# Shaping a nanobody against an HNH endonuclease motif protein

The target is a protein from Geodermatophilaceae that carries an HNH endonuclease signature motif, and the sequence used may cover only one domain of it. The binder is a 125-residue nanobody (VHH).

Target sequence: MEVGHRQPTAKVRDAVLNRDGRCRYPDCERVASLDLDHIRPWRDDRPAAGQSAAENLQSLCREHHRAKHQLRWEVRMQPDGSIVWRNNLLDITATTRPGG

Starting design: QVQLVESGGGSVQAGGSLRLSCAASGKGYEILQVGWFRQAPGKEREGVAALIYVDSKGYYADSVKGRFTVSLDNAKNTVYLQMNSLKPEDTALYYCAAIGISSYSKSDYDNDTYWGQGTQVTVSA

Backbone model:
Amino acid sequence: MEVGHRQPTAKVRDAVLNRDGRCRYPDCERVASLDLDHIRPWRDDRPAAGQSAAENLQSLCREHHRAKHQLRWEVRMQPDGSIVWRNNLLDITATTRPGG
Amino acid sequence: QVQLVESGGGSVQAGGSLRLSCAASGKGYEILQVGWFRQAPGKEREGVAALIYVDSKGYYADSVKGRFTVSLDNAKNTVYLQMNSLKPEDTALYYCAAIGISSYSKSDYDNDTYWGQGTQVTVSA
């Protein structure tokens, strides 16, 4: 039995989309048809509170949302709102800033 | 299953150029990423460069930025590492690795990593 909801509220969704402005994958400029991605993956064995809050969500186009999973990118939001992407195979990082 | 074959290594003098090739083969698989790595004697393996197919963009370690370029030839299913302005510090065994997924896979998480055997690059002063 699920404890709480995985889906963000409409208010949280709108806040994340407006904050990001575009897909947050490094150097991507797509602005439409964006998914909401859990930066720290959703965990059924943890309380739902906070897991779908804006600071754990980012906007990704479908193609890059799939690529995050397929390539197992490590992703972390920094306190200043920037998002760091690390490619585990190559130990290479890239950073995106919130769109405006 | 994917098999990777590197070629193009050799000996050059400092300032010279070499182009390495990583040819991928294997029916029923899609390559998602190819990375180049190197290991010099007595040192840990380090990532050098990568091509991520979905964005067609090369990524580079700071030590090689501006000197090395990755590119893809789709027709030959081959990724190249163009190495210019070579330095003695670039001397190492270079090898490629690929992340691939079966064309019949139903899951984005059903990927594997494949490694080549390596090709030696030696840069003399």

Every structure and outcome here is a computed estimate, plausible but not measured. Residues are numbered sequentially along each chain, not by an antibody numbering scheme.

The starting design sits against a helical stretch of the target and the neighboring loops and strands. In CDR1, L32 touches target Q70 and L71, while Q33 meets L71 and hydrogen-bonds to target N87. In CDR2, A50, I52, V54 and Y59 rest against target L90, W73, E63 and I92, respectively. Binder D55 hydrogen-bonds to target Y25, and binder K57 forms a salt bridge with target D27. Framework F37 covers target L89 and L90. CDR3 places I99 against target L71 and L89, and its D108, Y109 and N111 make polar contacts along target R66 to R72.

Every substitution is in the binder, and each variant is built on and compared with the current lead, the best design so far.

## 1. V34I/Y53L/D108P

V34I/Y53L/D108P comes out behind the starting design in the prediction, with no reliable placement on the target. V34 in CDR1 and Y53 in CDR2 have no steady target contacts, but D108 in CDR3 forms a salt bridge with target R66 and a hydrogen bond with Q70. Proline can make neither and restricts the backbone, though the other substitutions may share the blame.

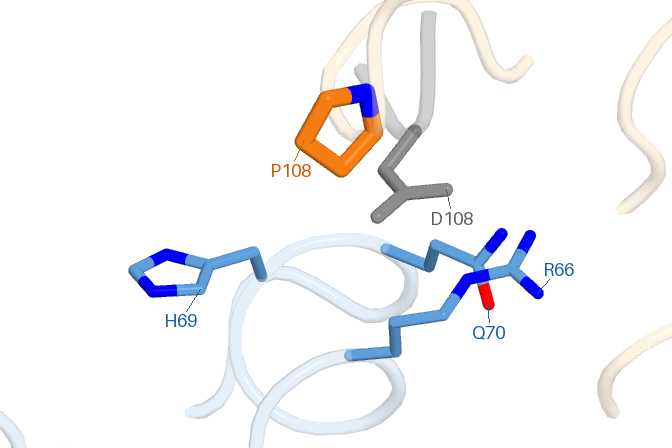
D108P beside target R66, H69 and Q70, with the old side chain in gray, the new one in orange and target residues in blue. Here and below, any dashes link polar atoms that lie close in one sampled model; a bond that most other predictions lack is treated as absent in the text.

## 2. I52F

I52F, in CDR2, falls behind in the prediction. The isoleucine lies against target W73, and with phenylalanine the complex is no longer confidently modelled. An aromatic ring can suit a tryptophan neighbor, but it may lack room in these surroundings.

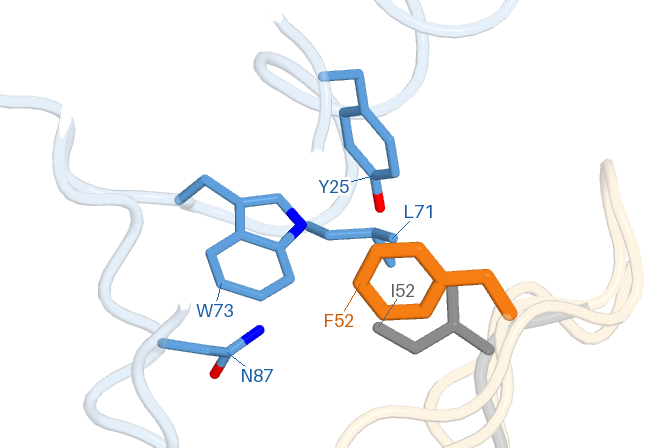
I52F with target Y25, L71, W73 and N87.

## 3. V34I/I99R/Y109D

The prediction puts V34I/I99R/Y109D behind, with an uncertain binding position. In CDR3, I99 normally touches target L71 and L89, a greasy setting for arginine's charge. Aspartate at 109 removes the ring that lies against target H69. Either could hurt, and a contribution from V34I cannot be excluded.

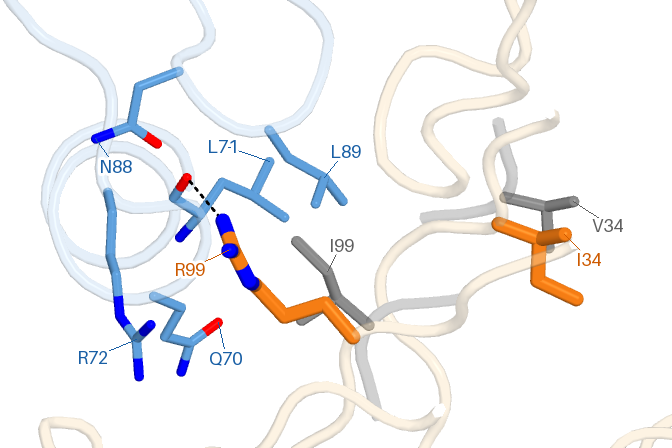
I99R and V34I with target Q70, L71, R72, N88 and L89.

## 4. D108M/N111S

D108M/N111S comes out about level in the prediction and is not kept. Methionine gives up the salt bridge to target R66 and the hydrogen bond to Q70, yet still lies against H69 and Q70. Serine at 111 preserves the hydrogen bond to the target Q70 backbone and adds a backbone hydrogen bond with R72. The salt bridge may be dispensable here, or the serine may offset its loss.

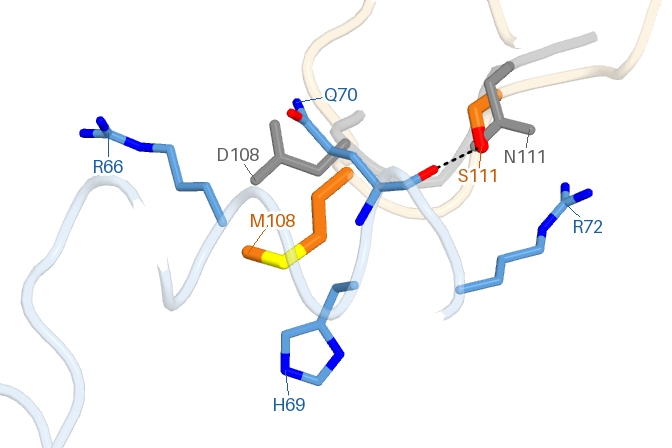
D108M and N111S with target R66, H69, Q70 and R72.

## 5. S103D

S103D comes out behind in the prediction, and its docking becomes uncertain. This CDR3 serine has no steady contact with the target, so the contacts do not explain the result. The added charge might disturb the loop's shape.

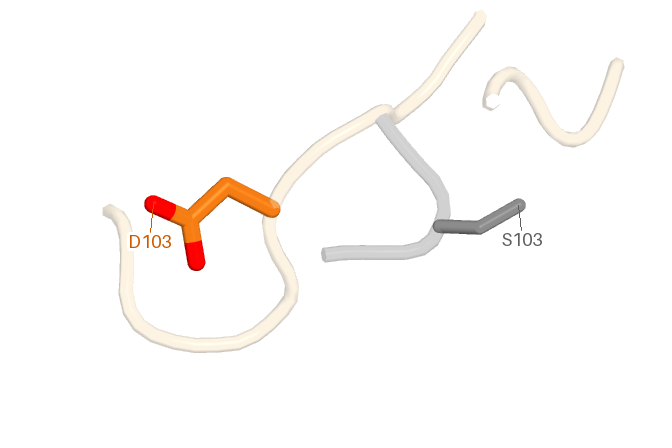
S103D laid onto the earlier design's pose, with no target residue close enough to draw.

## 6. V54I/I99F/Y109Q

With V54I/I99F/Y109Q, the design lands behind in the prediction and has no dependable fit. The substitutions enlarge the side chain next to target E63, put a rigid ring where I99 meets target L71 and L89, and remove the ring beside target H69. Position 99 stays hydrophobic, so shape may matter there too, but the effects cannot be separated.

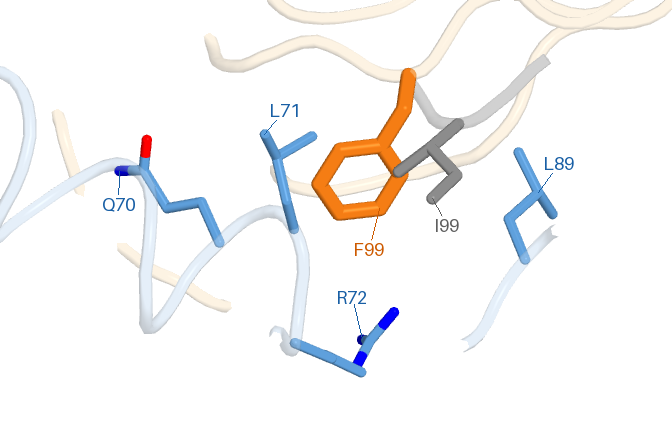
I99F with target Q70, L71, R72 and L89.

## 7. Y59L/T113V

Y59L/T113V comes out far ahead in the prediction and becomes the current lead. In CDR2, Y59 touches only target I92, whereas leucine reaches W73 and N87 as well. In CDR3, T113 merely grazes target L89, while valine, with a methyl in place of the hydroxyl, settles against it.

Both changes plausibly improve the hydrophobic fit, and neither can take sole credit. Nearby, binder I52 trades target W73 for L71, and binder D55 moves its hydrogen bond from target Y25 to H64.

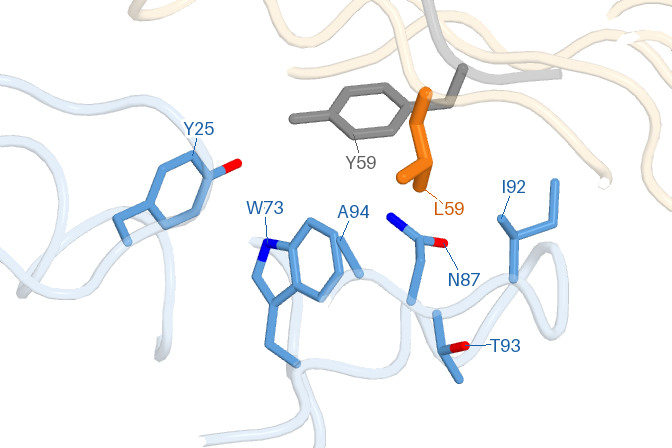
Y59L with target Y25, W73, N87, I92, T93 and A94.

## 8. L32Y/Q33E/D108M

L32Y/Q33E/D108M ends up far behind the current lead in the prediction, without a trustworthy placement. Tyrosine adds bulk where L32 meets target Q70 and L71. Glutamate replaces the neutral amide that hydrogen-bonds to target N87, bringing charge near a hydrophobic patch. Since D108M is tolerated in variant 4, the CDR1 pair looks more suspect, although the background differs.

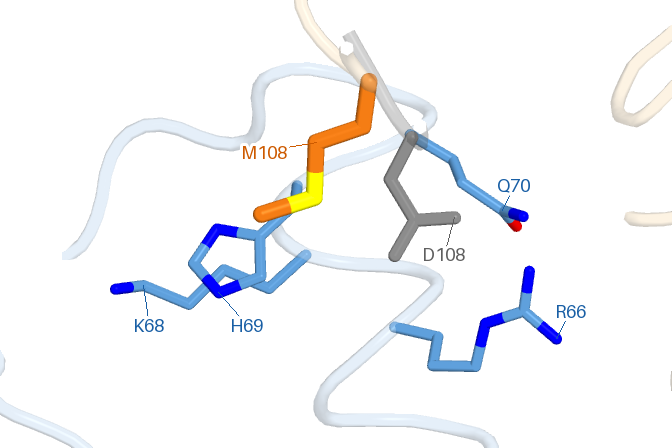
D108M laid onto the earlier design's pose, with target R66, K68, H69 and Q70.

## 9. G35S/L59F/Y109F

In the prediction, G35S/L59F/Y109F comes out far behind. Serine in CDR1 makes fuller contact with target L90 than glycine does. F59 keeps target W73 and I92 and picks up P26 and A94, but loses N87. F109 retains target H69 and the backbone hydrogen bond with R72, now also resting against R72.

Elsewhere, binder K57 gains target P26 and binder D108 gains target H69, while binder V113 leaves target L89. Added contacts need not mean a better fit: larger side chains may be shifting the nanobody off the hydrophobic patch.

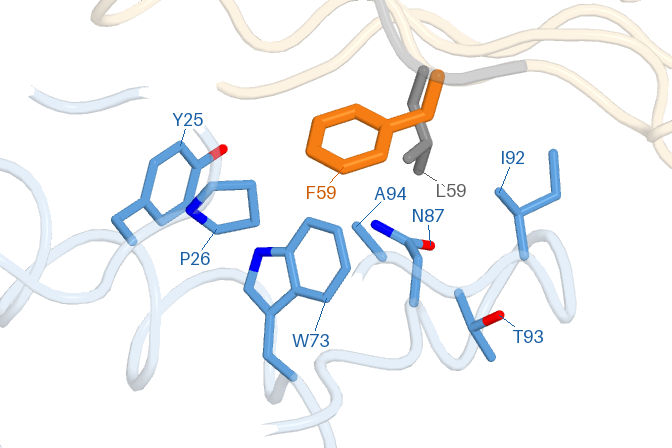
L59F with target Y25, P26, W73, N87, I92, T93 and A94.

## 10. A50L/I52L/Y109S

A50L/I52L/Y109S trails far behind in the prediction, and no convincing complex emerges. A50 already reaches target L90, so leucine may crowd it. Leucine at 52 changes the branching against target L71, and serine at 109 removes the ring beside target H69. Any of these could contribute.

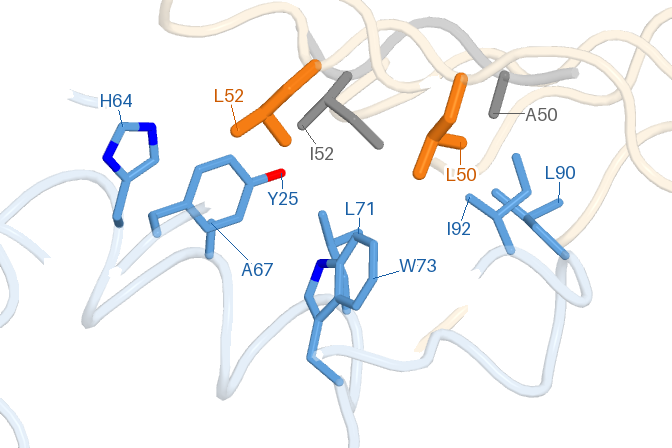
I52L and A50L with target Y25, H64, A67, L71, W73, L90 and I92.

## 11. I52R/D55N

The CDR2 pair I52R/D55N comes out far behind in the prediction, leaving the binding position unresolved. Arginine brings a long, charged side chain to the contact with target L71. Asparagine could still hydrogen-bond to target H64, but lacks aspartate's charge. Arginine looks the harsher change, though that is an inference from chemistry.

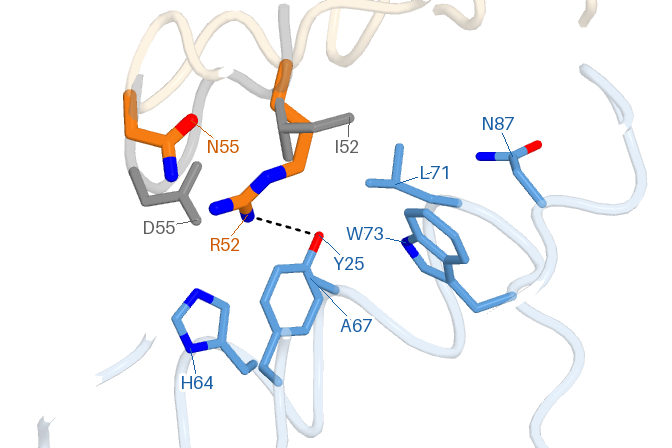
I52R and D55N with target Y25, H64, A67, L71, W73 and N87.

## 12. L32D/L59G

The prediction places L32D/L59G far behind and cannot dock it with confidence. Aspartate puts a charge where L32 touches target Q70 and L71, and glycine removes the side chain that spans target W73, N87 and I92. Stripping hydrophobic surface from both places is a likely cause.

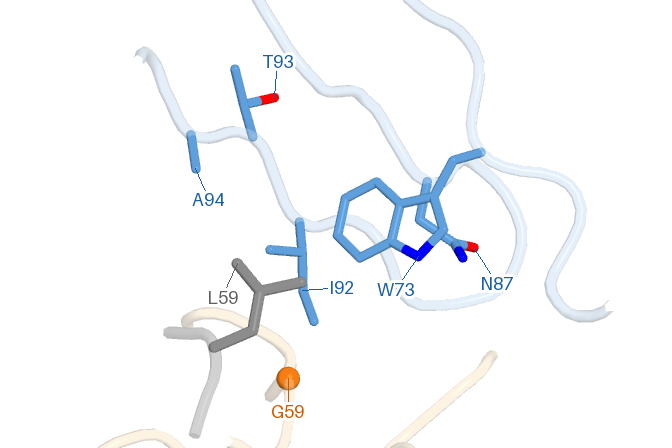
L59G with target W73, N87, I92, T93 and A94.

## 13. G35L

G35L alone drops far behind in the prediction, with no settled placement. Even glycine brushes target L90, so there is probably too little space for leucine, however well its chemistry matches. Serine here also belongs to a losing design, variant 9, which is consistent with a tight site.

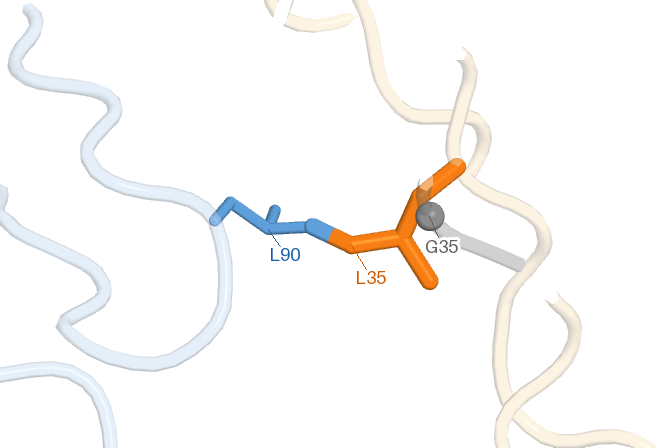
G35L with target L90.

## 14. I52F

I52F comes out ahead in the prediction this time and joins the current lead. Where isoleucine touches only target L71, phenylalanine reaches both L71 and W73. The same substitution loses in variant 2, and the backgrounds differ only by Y59L/T113V. Because positions 52 and 59 both lie near target W73, the smaller leucine at 59 may leave room for the ring. A substitution's value can depend on its neighbors.

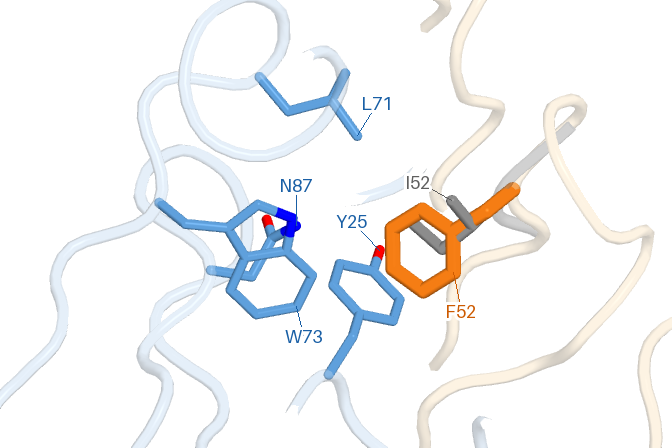
I52F with target Y25, L71, W73 and N87.

## 15. S107D

S107D finishes about even with the current lead in the prediction and is not carried forward. Neither serine nor aspartate at this CDR3 position makes steady contact with the target. Compare S103D, the same exchange at another noncontacting position, which loses: distance from the target does not guarantee tolerance.

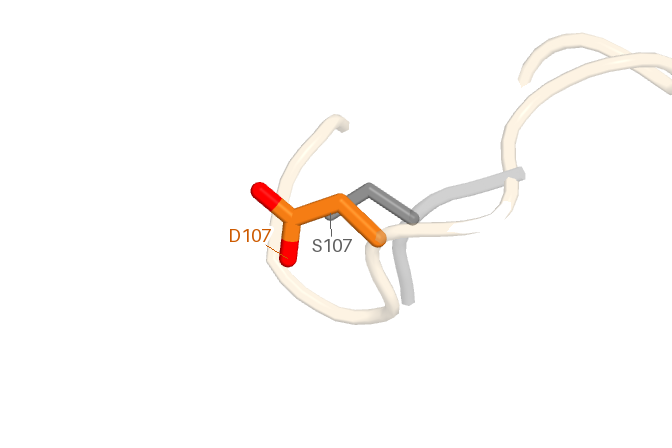
S107D, with no target residue close enough to draw.

## 16. I31V/S56G/N111T

I31V/S56G/N111T moves ahead in the prediction, and all three substitutions enter the current lead. Positions 31 in CDR1 and 56 in CDR2 have no steady target contacts before or after. Threonine at 111 keeps the hydrogen bond to the target Q70 backbone, nestles against Q70 and adds a hydrogen bond to R72. Its hydroxyl and methyl offer a plausible explanation, but the other substitutions could help through loop shape.

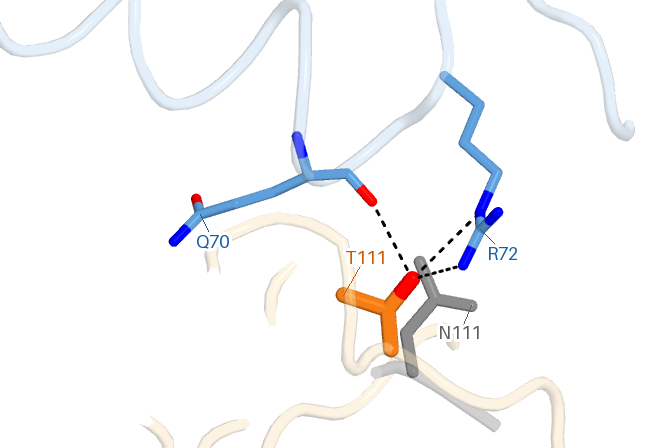
N111T with target Q70 and R72.

## 17. Y109N

Y109N comes out behind in the prediction. The backbone hydrogen bond with target R72 survives, but the contact with H69 disappears. Binder T111 also loses its hydrogen bond and close contact with target Q70. This suggests that the tyrosine ring both covers the histidine and steadies the neighboring part of CDR3.

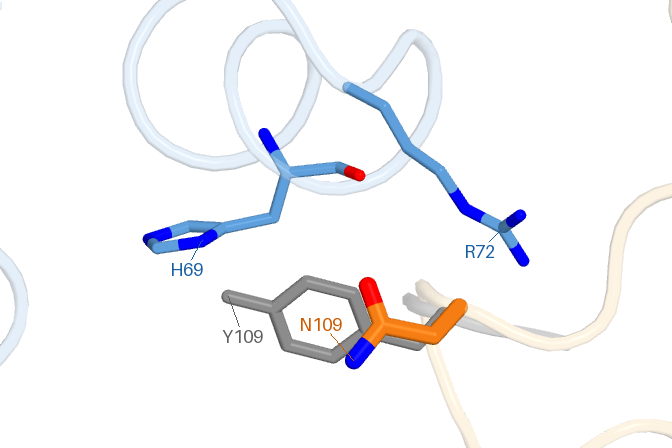
Y109N with target H69 and R72.

## 18. F52Y/D108W/T111Y

For F52Y/D108W/T111Y, the prediction falls far behind and offers no reliable arrangement. Tyrosine at 52 adds a hydroxyl near hydrophobic target L71 and W73. The large rings at 108 and 111 replace compact side chains that make polar contacts with target R66, Q70 and R72. Crowding is plausible, but no single culprit is established.

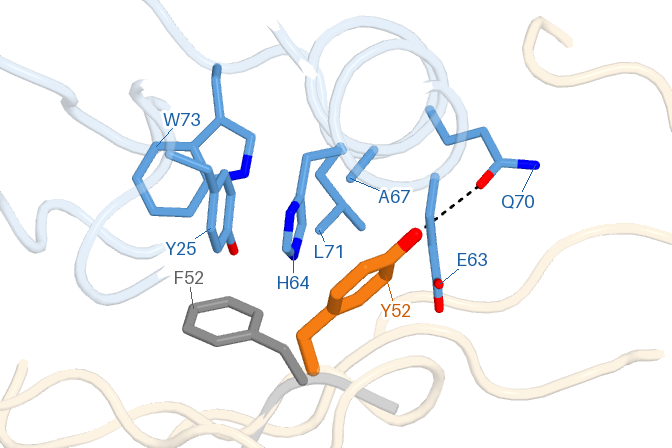
F52Y with target Y25, E63, H64, A67, Q70, L71 and W73.

## 19. L59F

L59F on its own comes out far behind in the prediction. Leucine contacts target W73, N87 and I92, whereas phenylalanine lies along I92, T93 and A94 and gives up W73 and N87. Together with variant 9 and the starting tyrosine, this suggests that an aromatic ring fits the recess less well than branched leucine.

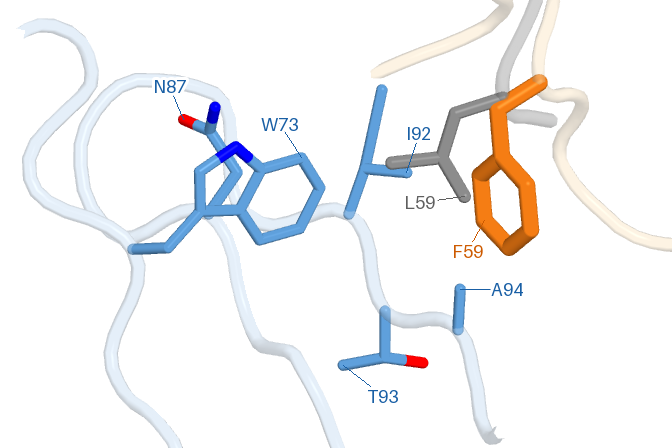
L59F with target W73, N87, I92, T93 and A94.

## The resulting design

The best design overall is variant 16, which carries I31V/I52F/S56G/Y59L/N111T/T113V. It comes out far ahead of the start in the prediction, and its interface is modelled with confidence.

Final design: QVQLVESGGGSVQAGGSLRLSCAASGKGYEVLQVGWFRQAPGKEREGVAALFYVDGKGLYADSVKGRFTVSLDNAKNTVYLQMNSLKPEDTALYYCAAIGISSYSKSDYDTDVYWGQGTQVTVSA

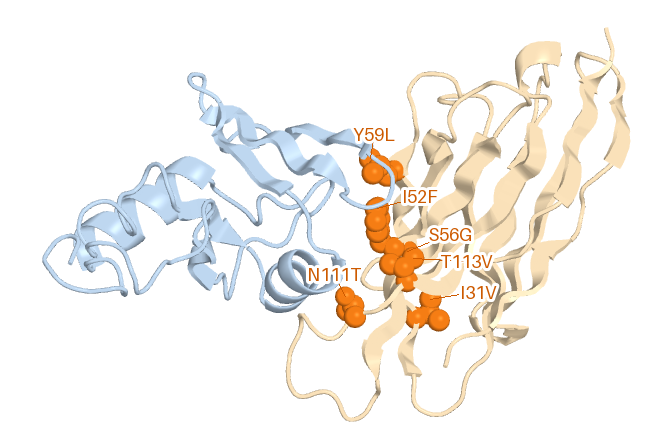
The whole final complex, with the target in pale blue, the binder in pale orange and the side chains that differ from the start as orange spheres.

## What this target wants from a binder

The predictions favor closely fitted hydrophobic side chains over target L71, W73, L89, L90 and I92. On the binder, that means leucine at 59 and, with it in place, phenylalanine at 52. Binder L32, I99 and V113 extend the cover, along with framework F37, A61 and W115. Small residues, G35 and A50, appear to suit the approach to target L90.

Along target R66 to R72, the predictions favor a ring at binder 109 against H69 and a compact hydrogen-bonding side chain, such as threonine, at binder 111. Binder D108 pairs with target R66, although methionine there is tolerated alongside N111S. Binder Q33 and D55 supply hydrogen bonds to target N87 and H64.

The clearest things to avoid, each tested alone, are leucine at binder 35, phenylalanine at 59, asparagine at 109 and aspartate at 103. Charges at binder 32, 33, 52 and 99 also look unfavorable, but appear only in combinations. Overall, predicted binding benefits from side chains that fit the space their neighbors leave, and extra bulk alone is no guide.